# Fitting a nanobody to a molybdopterin synthase subunit

How can a binder grip a surface where greasy side chains lie among acids, amides and exposed backbone? Burying hydrocarbon is favourable, but each polar group taken out of water needs a new partner. This is the problem posed by a patch of helix, strand and loop on the molybdopterin synthase sulfur carrier subunit from Gammaproteobacteria.

Target sequence: MTIKLCFFARFREKLAINEESYTLESTTCTVEQLLMQLAARGEVWSSLFDGSQNVLVAINQNMATLTSSVSDGDEVAFFPPVTGG

Starting nanobody (VHH): DVQLVESGGGLVQAGGSLRLSCAASGFTFGRTIMYWGRQAPGKGREWVSGINSDGSFTAYASSVKGRFTISRDNAKNTLYLQMNNLKPEDTALYYCVKADMTTDPDTYIITFTNYWGQGTQVTVSS

Co-folded model of the target and the binder:
């Protein structure tokens, strides 16, 4: 499947990209699996997706959970939570 | 209490193989994502390989892909890393990691709490 990854705020800044066309051999995956694959890219990707940063995920502009499914053609957005003190 | 005990490290010549094991206790192993991390001397921790709860999904850092294989035996509460064609740059302290990921149902914030073992040393000589 092919999906569009979109990166906002701190994620966009550290990765130096705002979006990427991302291809997987499977027809679906969960958000949990996608995060693991992104962490596997190493370096900045690991620091963002291996547990050192809290993250919000949206699929097609709808907030998602770890068990949410990602399918072909989906747009998946990653952004940090706004933390009130 | 969560316990992660790594074993199987040692000294090996380049091109050789080792199989690391991690004995897990104090949590429901079969419902937990696990990964291997490593730390080479003078460097930060590096993500190596991960595996989902039932073993149906695995991921690898590009530096080890094709050489390392992560697996798990949920009946034995044990995580494995088969390391083939070892290179001197693979020399590191290897850690078993329990990855606690949760989604807050009200805020959708995905939070990580990782538990690390003490590590097992792998030394690859040229």
């Amino acid at each position: 499947m092919t999906i569009k990854l979109c990166f906002f705020a701190r994620f966009r800044e550290k990765l130096a990209i705002n979006e990427e066309s991302y291809t997987l051999e499977s027809t679906t995956c969960t958000v949990e699996q996608l995060l693991m694959q992104l962490a596997a890219r190493g370096e900045v990707w690991s620091s963002l997706f291996d547990g050192s940063q809290n993250v919000l995920v949206a699929i097609n502009q709808n907030m998602a959970t770890l068990t949410s499914s990602v399918s072909d053609g989906d747009e998946v957005a990653f952004f940090p939570p706004v933390t009130g003190g | 209490d969560v316990q992660l005990v790594e074993s199987g490290g040692g000294l090996v010549q380049a091109g050789g193989s080792l199989r690391l094991s991690c004995a897990a206790s104090g949590f429901t192993f079969g419902r937990t994502i696990m990964y291997w991390g490593r730390q080479a001397p003078g460097k930060g921790r590096e993500w190596v390989s991960g595996i989902n709860s039932d073993g149906s999904f695995t991921a690898y850092a590009s530096s080890v892909k094709g050489r390392f294989t992560i697996s798990r035996d949920n009946a034995k509460n044990t995580l494995y890393l088969q390391m083939n064609n070892l290179k001197p740059e693979d020399t590191a302290l290897y850690y078993c990691v329990k990855a606690d990921m949760t989604t807050d149902p009200d805020t959708y914030i995905i939070t990580f709490t990782n538990y690390w073992g003490q590590g097992t040393q792998v030394t690859v000589s040229s």

All structures and binding outcomes here come from computation, not measurement. Residues are numbered sequentially along each chain, not by an antibody scheme. Every substitution is in the binder, and each mutant is built on the working design, replacing it only if predicted to bind better.

## 1. N52D

Asn52 in CDR2 grazes target Gln33 and Met36. Would N52D be a gain or a loss for binding?

A predicted loss. Asp52 hydrogen-bonds to target Gln33, but that may not repay the cost of placing a charge at the interface.

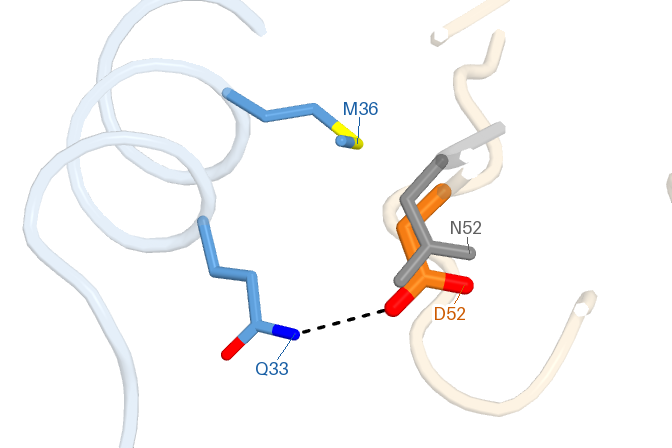
N52D beside target Gln33 and Met36, with the old side chain gray, the new one orange and target residues blue. Each close-up shows one of several predicted models, with close polar atoms joined by dashes; some don't hold up in repeat predictions, and the text doesn't count them.

## 2. Y35F+F57L+Y108L

Tyr35 in CDR1 brushes target Asp50, Phe57 in CDR2 lies against target Gln33, Met36 and Gln37, and Tyr108 in CDR3 covers target Met63 and Thr65. Does Y35F+F57L+Y108L favour or disfavour binding?

It strongly disfavours predicted binding. No reliable bound arrangement emerges, so contacts cannot show which substitution is responsible.

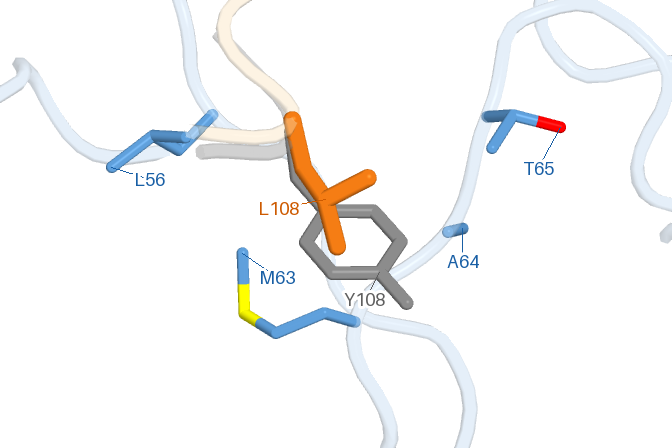
Y108L beside target Leu56, Met63, Ala64 and Thr65.

## 3. I33L

Ile33 in CDR1 rests on Glu32 and Met36 of a target helix. Does I33L affect binding?

It doesn't appear to in the model, so Ile33 stays. Leu33 meets the same residues, plausibly because the two isomers offer similar hydrophobic bulk.

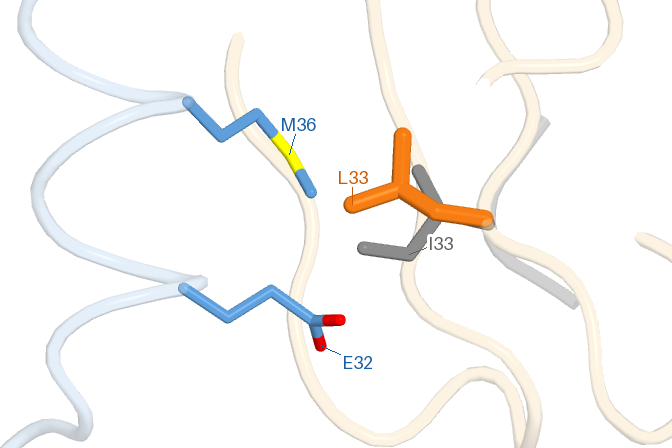
I33L beside target Glu32 and Met36.

## 4. N52Y+I110A+N114D

Asn52 skims target Gln33 and Met36. In CDR3, Ile110 nestles among target Leu35, Val55, Val57 and Leu66 and pairs with the Val55 backbone, while Asn114 hydrogen-bonds to the backbone of target Asp50. Would N52Y+I110A+N114D be expected to raise or lower binding?

Lower it, most likely, and by a lot. The complex cannot be modelled confidently. Alanine may leave a hydrophobic hollow unfilled, and Asp114 may repel target Asp50, but neither effect is isolated.

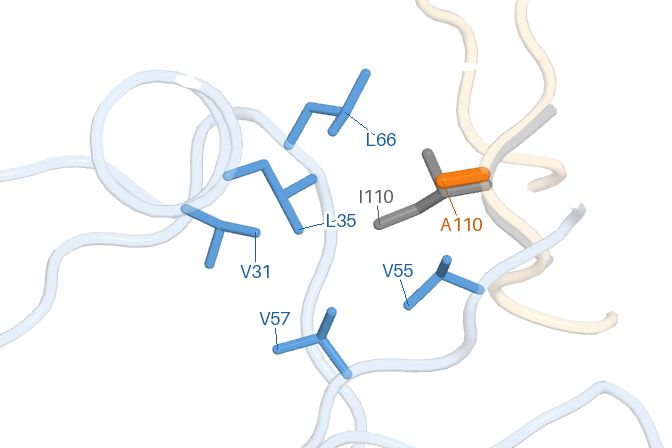
I110A among target Val31, Leu35, Val55, Val57 and Leu66.

## 5. Y35P+G50E+I109L

Tyr35 lightly touches target Asp50, Gly50 in CDR2 just reaches target Met36, and Ile109 in CDR3 contacts target Asn54, Leu56 and Pro81. Is Y35P+G50E+I109L a gain or a loss?

A large computed loss, with no dependable placement of the binder. Proline could disturb the nanobody's strand, and glutamate may not fit where glycine sits.

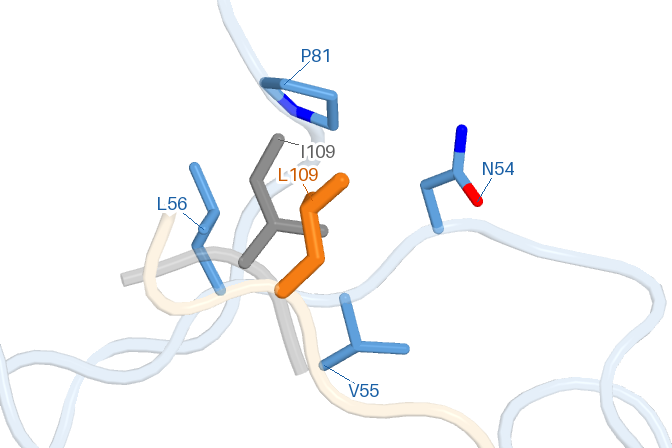
I109L beside target Asn54, Val55, Leu56 and Pro81.

## 6. F57A+A99Q+I109V

Phe57 spans target Gln33, Met36 and Gln37, Ala99 in CDR3 has no regular partner, and Ile109 meets target Asn54, Leu56 and Pro81. Does F57A+A99Q+I109V favour or disfavour binding?

It favours predicted binding and becomes the working design. Ala57 keeps only target Gln33, Gln99 hydrogen-bonds to the backbone of target Asp50, and Val109 retains isoleucine's partners. Elsewhere, the backbone of binder Thr58 bonds to target Gln37 and binder Met101 reaches target Leu35, while Ile33 loses target Met36. The new hydrogen bonds may outweigh the lost ring, though no single substitution can be credited.

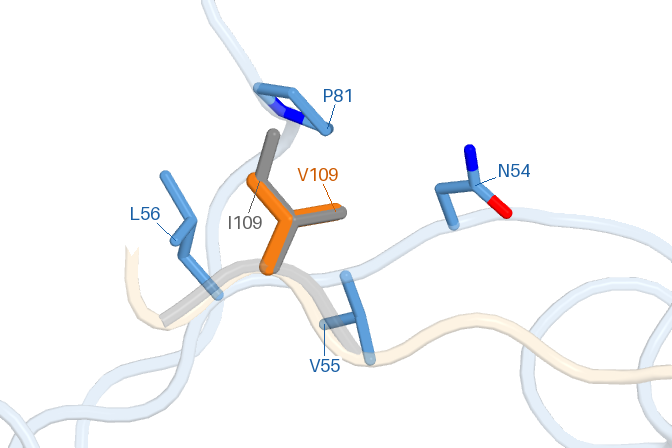
I109V beside target Asn54, Val55, Leu56 and Pro81.

## 7. I33H+G50V+V109L

Ile33 now leans on target Glu32, Gly50 grazes target Met36, and Val109 contacts target Asn54, Leu56 and Pro81. Does I33H+G50V+V109L affect binding?

It seems to: modelled binding weakens sharply. His33 shifts to target Met36, Val50 brushes target Ala39 and Ala40, and Leu109 keeps valine's partners. Although CDR3 gains contacts, the binder's framework Trp47 loses target Met36, Ala39 and Ala40. A side chain at position 50 may wedge that helix away.

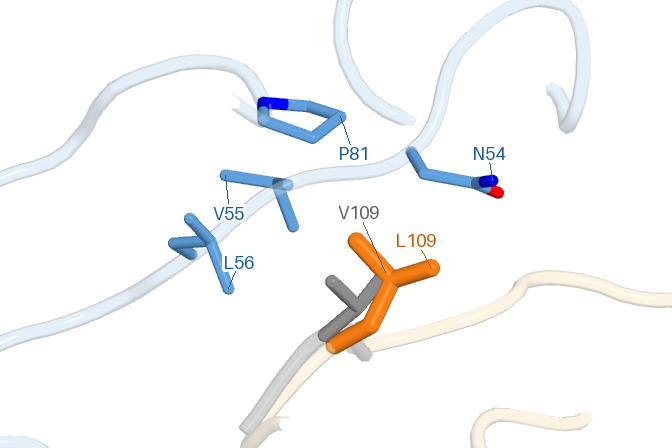
V109L beside target Asn54, Val55, Leu56 and Pro81.

## 8. G50D+A57Y+N114H

Gly50 borders target Met36, Ala57 touches target Gln33, and Asn114 bonds to the backbone of target Asp50. Relative to the working design, should G50D+A57Y+N114H raise or lower binding?

It is predicted to lower it greatly. No trustworthy complex results, so crowding against the target helix is only a possibility.

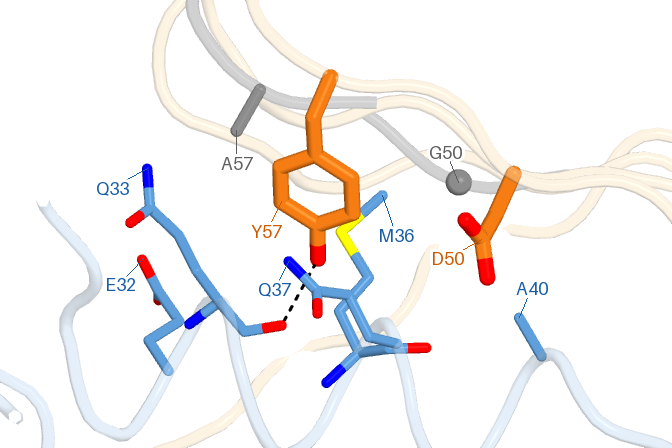
A57Y and G50D near target Glu32, Gln33, Met36, Gln37 and Ala40.

## 9. Y35H

Tyr35 makes only glancing contact with target Asp50. Would Y35H be a gain or a loss?

A large predicted loss, leaving the binder without a clear docking position. So faint a contact does not explain this. Perhaps a large aromatic ring supports neighbouring binder loops in a way that the smaller, more polar histidine cannot.

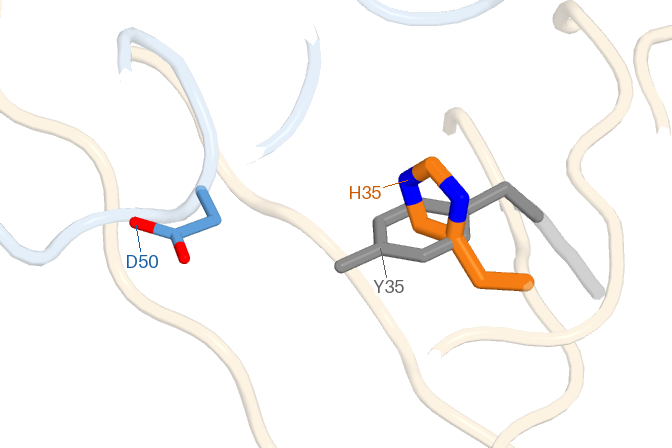
Y35H beside target Asp50.

## 10. S56R+T58N+I110L

In CDR2, Ser56 skims target Gln33 and the Thr58 backbone bonds to target Gln37. Ile110 sits among target Leu35, Val55, Val57 and Leu66. Does S56R+T58N+I110L favour or disfavour binding?

It heavily disfavours computed binding. Arg56 finds no lasting partner, while Asn58 and Leu110 keep their backbone hydrogen bonds. Leu110 loses target Leu35 and Val57, and binder Met101 also parts from Leu35. Leucine's different branching may fill this hollow poorly, though the other substitutions could contribute.

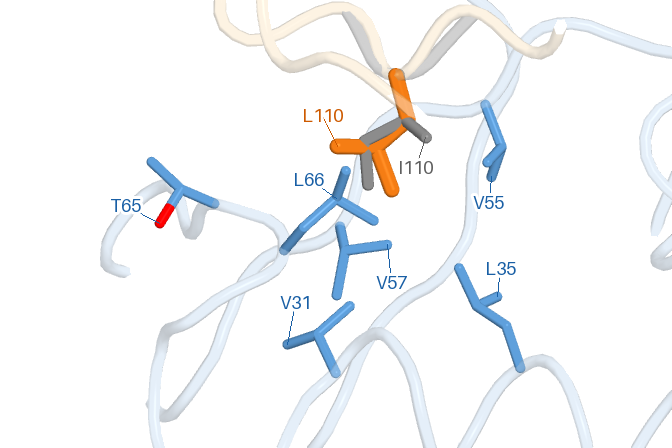
I110L among target Val31, Leu35, Val55, Val57, Thr65 and Leu66.

## 11. G50W+Q99D+Y108S

Gly50 grazes target Met36, Gln99 bonds to the backbone of target Asp50, and Tyr108 covers target Met63 and Thr65. Does G50W+Q99D+Y108S affect binding?

It seems to: predicted binding falls steeply, and the bound geometry is uncertain. Tryptophan may clash, aspartate cannot donate a hydrogen bond as glutamine can, and serine offers little packing surface.

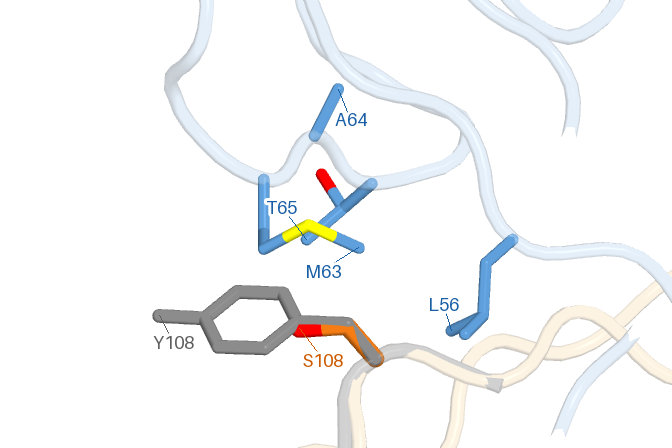
Y108S beside target Leu56, Met63, Ala64 and Thr65.

## 12. S56Q+Q99Y+I110H

Ser56 brushes target Gln33, Gln99 bonds to the backbone of target Asp50, and Ile110 occupies the target's hydrophobic hollow. Would S56Q+Q99Y+I110H be expected to raise or lower binding?

Lower it substantially, most likely. No convincing complex forms in the model. Burying polar histidine among aliphatic side chains could be costly, as could losing the Gln99 amide.

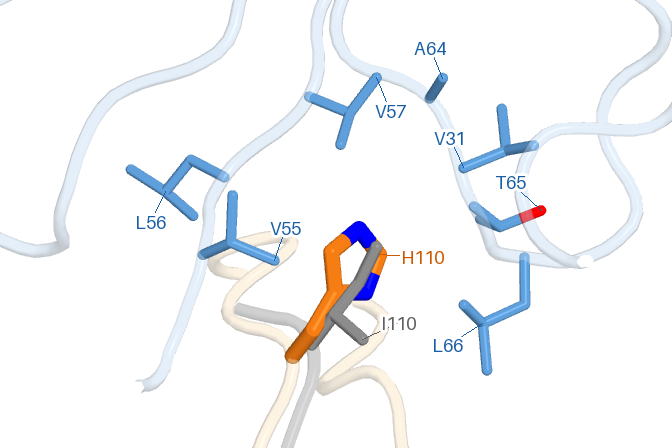
I110H among target residues including Val31, Val55, Val57 and Leu66.

## 13. T103S+I110L+F112V

In CDR3, Thr103 touches target Thr65 and bonds to the backbone of target Leu66, Ile110 fills the hollow, and Phe112 lies across target Gly51, Gln53 and Val55. Is T103S+I110L+F112V a gain or a loss?

A large modelled loss. Ser103 keeps threonine's contacts and also packs against target Leu66, Val112 meets target Phe49 and Gly51, and Leu110 again loses target Leu35 and Val57. Binder Gln99 switches to the backbone of target Phe49, and binder Trp47 loses target Met36. The repeated gap casts suspicion on Leu110 without isolating it.

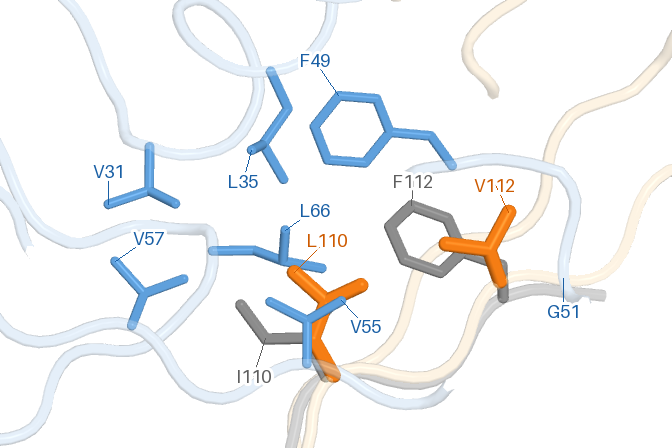
I110L and F112V near target Leu35, Phe49, Gly51, Val55, Val57 and Leu66.

## 14. Y108V+I110Y+F112L

Tyr108 covers target Met63 and Thr65, Ile110 sits in the hollow, and Phe112 meets target Gly51, Gln53 and Val55. Does Y108V+I110Y+F112L favour or disfavour binding?

It markedly disfavours predicted binding, with no reliable contacts to inspect. Tyrosine may be too bulky for the hollow, and the flanking rings disappear at the same time.

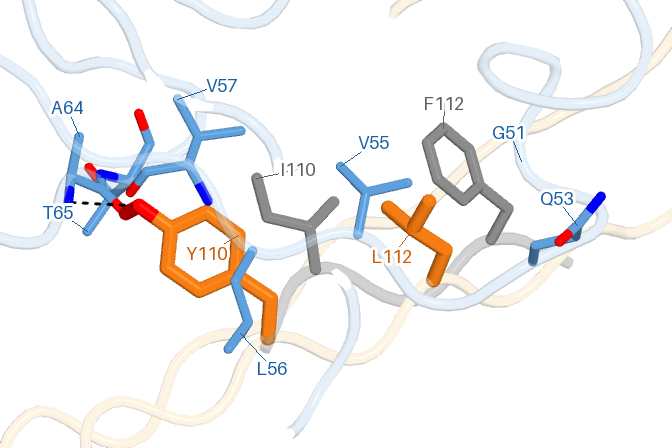
I110Y and F112L near target Gly51, Gln53, Val55 and Val57.

## 15. I33F+N52D+Y108H

Ile33 contacts target Glu32, Asn52 skims target Gln33 and Met36, and Tyr108 rests on target Met63 and Thr65. Does I33F+N52D+Y108H affect binding?

It doesn't appear to in the prediction, and the working design stands. Phe33 adds target Met36 and Asp52 bonds to target Gln33, but His108 loses target Thr65 and binder Met101 loses target Leu35. Gains and losses may cancel.

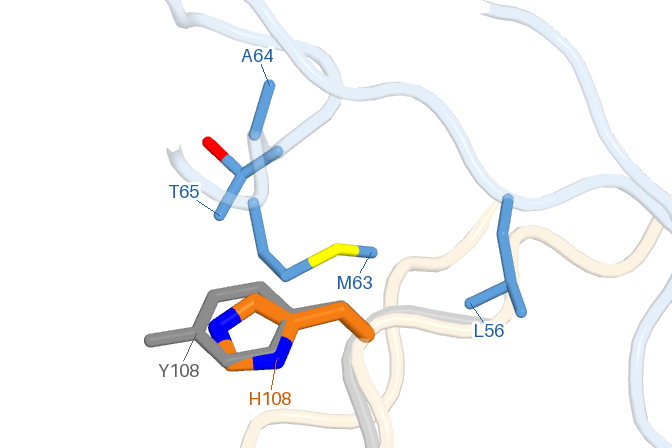
Y108H beside target Leu56, Met63, Ala64 and Thr65.

## 16. I33L

In the working design, Ile33 touches target Glu32 but no longer Met36. Would I33L be expected to raise or lower binding here?

Raise it, most likely, and Leu33 is carried forward. It reaches both target Glu32 and Met36, although binder Met101 loses target Leu35. Leucine probably helps by restoring a contact that was still intact when the same substitution made no difference in mutant 3.

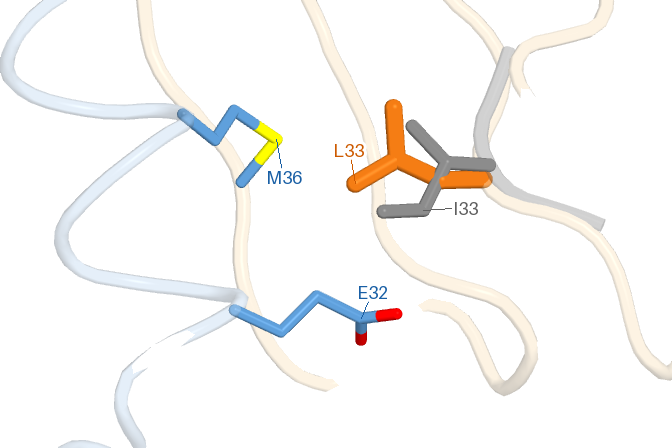
I33L beside target Glu32 and Met36.

## 17. Y35W+T111Y+F112S

Tyr35 grazes target Asp50, Thr111 in CDR3 brushes target Asn54, and Phe112 covers target Gly51, Gln53 and Val55. Would Y35W+T111Y+F112S be a gain or a loss?

A predicted gain, and all three join the working design. Trp35 packs against target Asp50, Tyr111 still only brushes target Asn54, and Ser112 keeps just target Gly51. Binder Met101 loses target Glu32. The larger ring at position 35 may fill space better, but its contribution is not isolated.

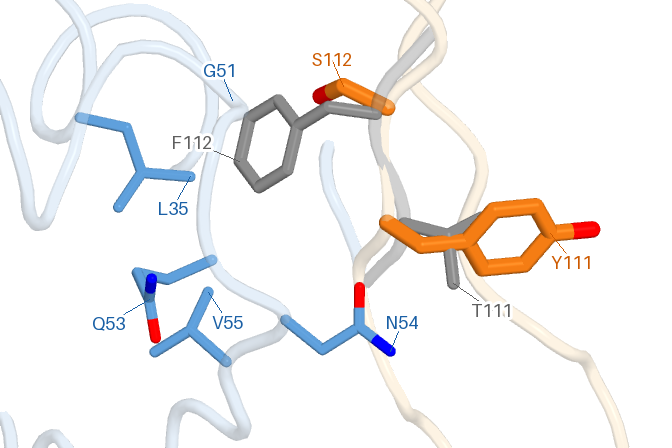
F112S and T111Y near target Leu35, Gly51, Gln53, Asn54 and Val55.

## 18. V109L

Val109 lies against target Asn54, Leu56 and Pro81. Does V109L favour or disfavour binding?

It does neither in the model, so Val109 stays. Leu109 has the same partners, suggesting a tolerant position and pointing to the other substitutions as the trouble in mutants 5 and 7.

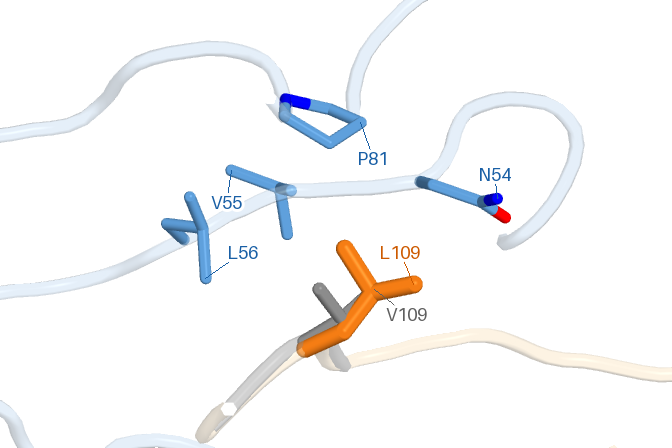
V109L beside target Asn54, Val55, Leu56 and Pro81.

## What this target wants

The best design is mutant 17, which carries I33L+Y35W+F57A+A99Q+I109V+T111Y+F112S and is predicted to bind far better than the starting nanobody.

Final sequence: DVQLVESGGGLVQAGGSLRLSCAASGFTFGRTLMWWGRQAPGKGREWVSGINSDGSATAYASSVKGRFTISRDNAKNTLYLQMNNLKPEDTALYYCVKQDMTTDPDTYVIYSTNYWGQGTQVTVSS

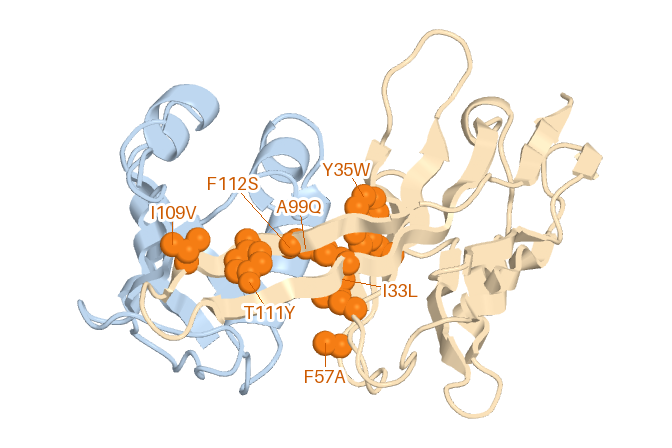
The final complex, with the target pale blue, the binder pale orange and side chains that differ from the start as orange spheres.

The predictions favour a CDR3 that pairs with the backbone of target Val55 and sets Ile110 among target Leu35, Val55, Val57 and Leu66. Beside it, binder position 109 accepts valine or leucine, a ring at 108 covers target Met63, and Met101 and Thr103 engage target Leu66. Position 112 need not be aromatic, at least alongside Trp35 and Tyr111.

At target Asp50, they favour neutral amides at binder positions 99 and 114 that bond to its backbone, with a large aromatic at 35. Along the target helix, they favour hydrophobic packing from binder Leu33, Trp47 and Ala59, with a small Ala57 and a backbone hydrogen bond from Thr58.

They argue against binder His35, and against Asp52 on its own. Every mutant replacing binder Gly50 or Ile110 also fares far worse, although always with other substitutions present. Finally, a substitution that looks neutral can be worth retesting once its neighbours change.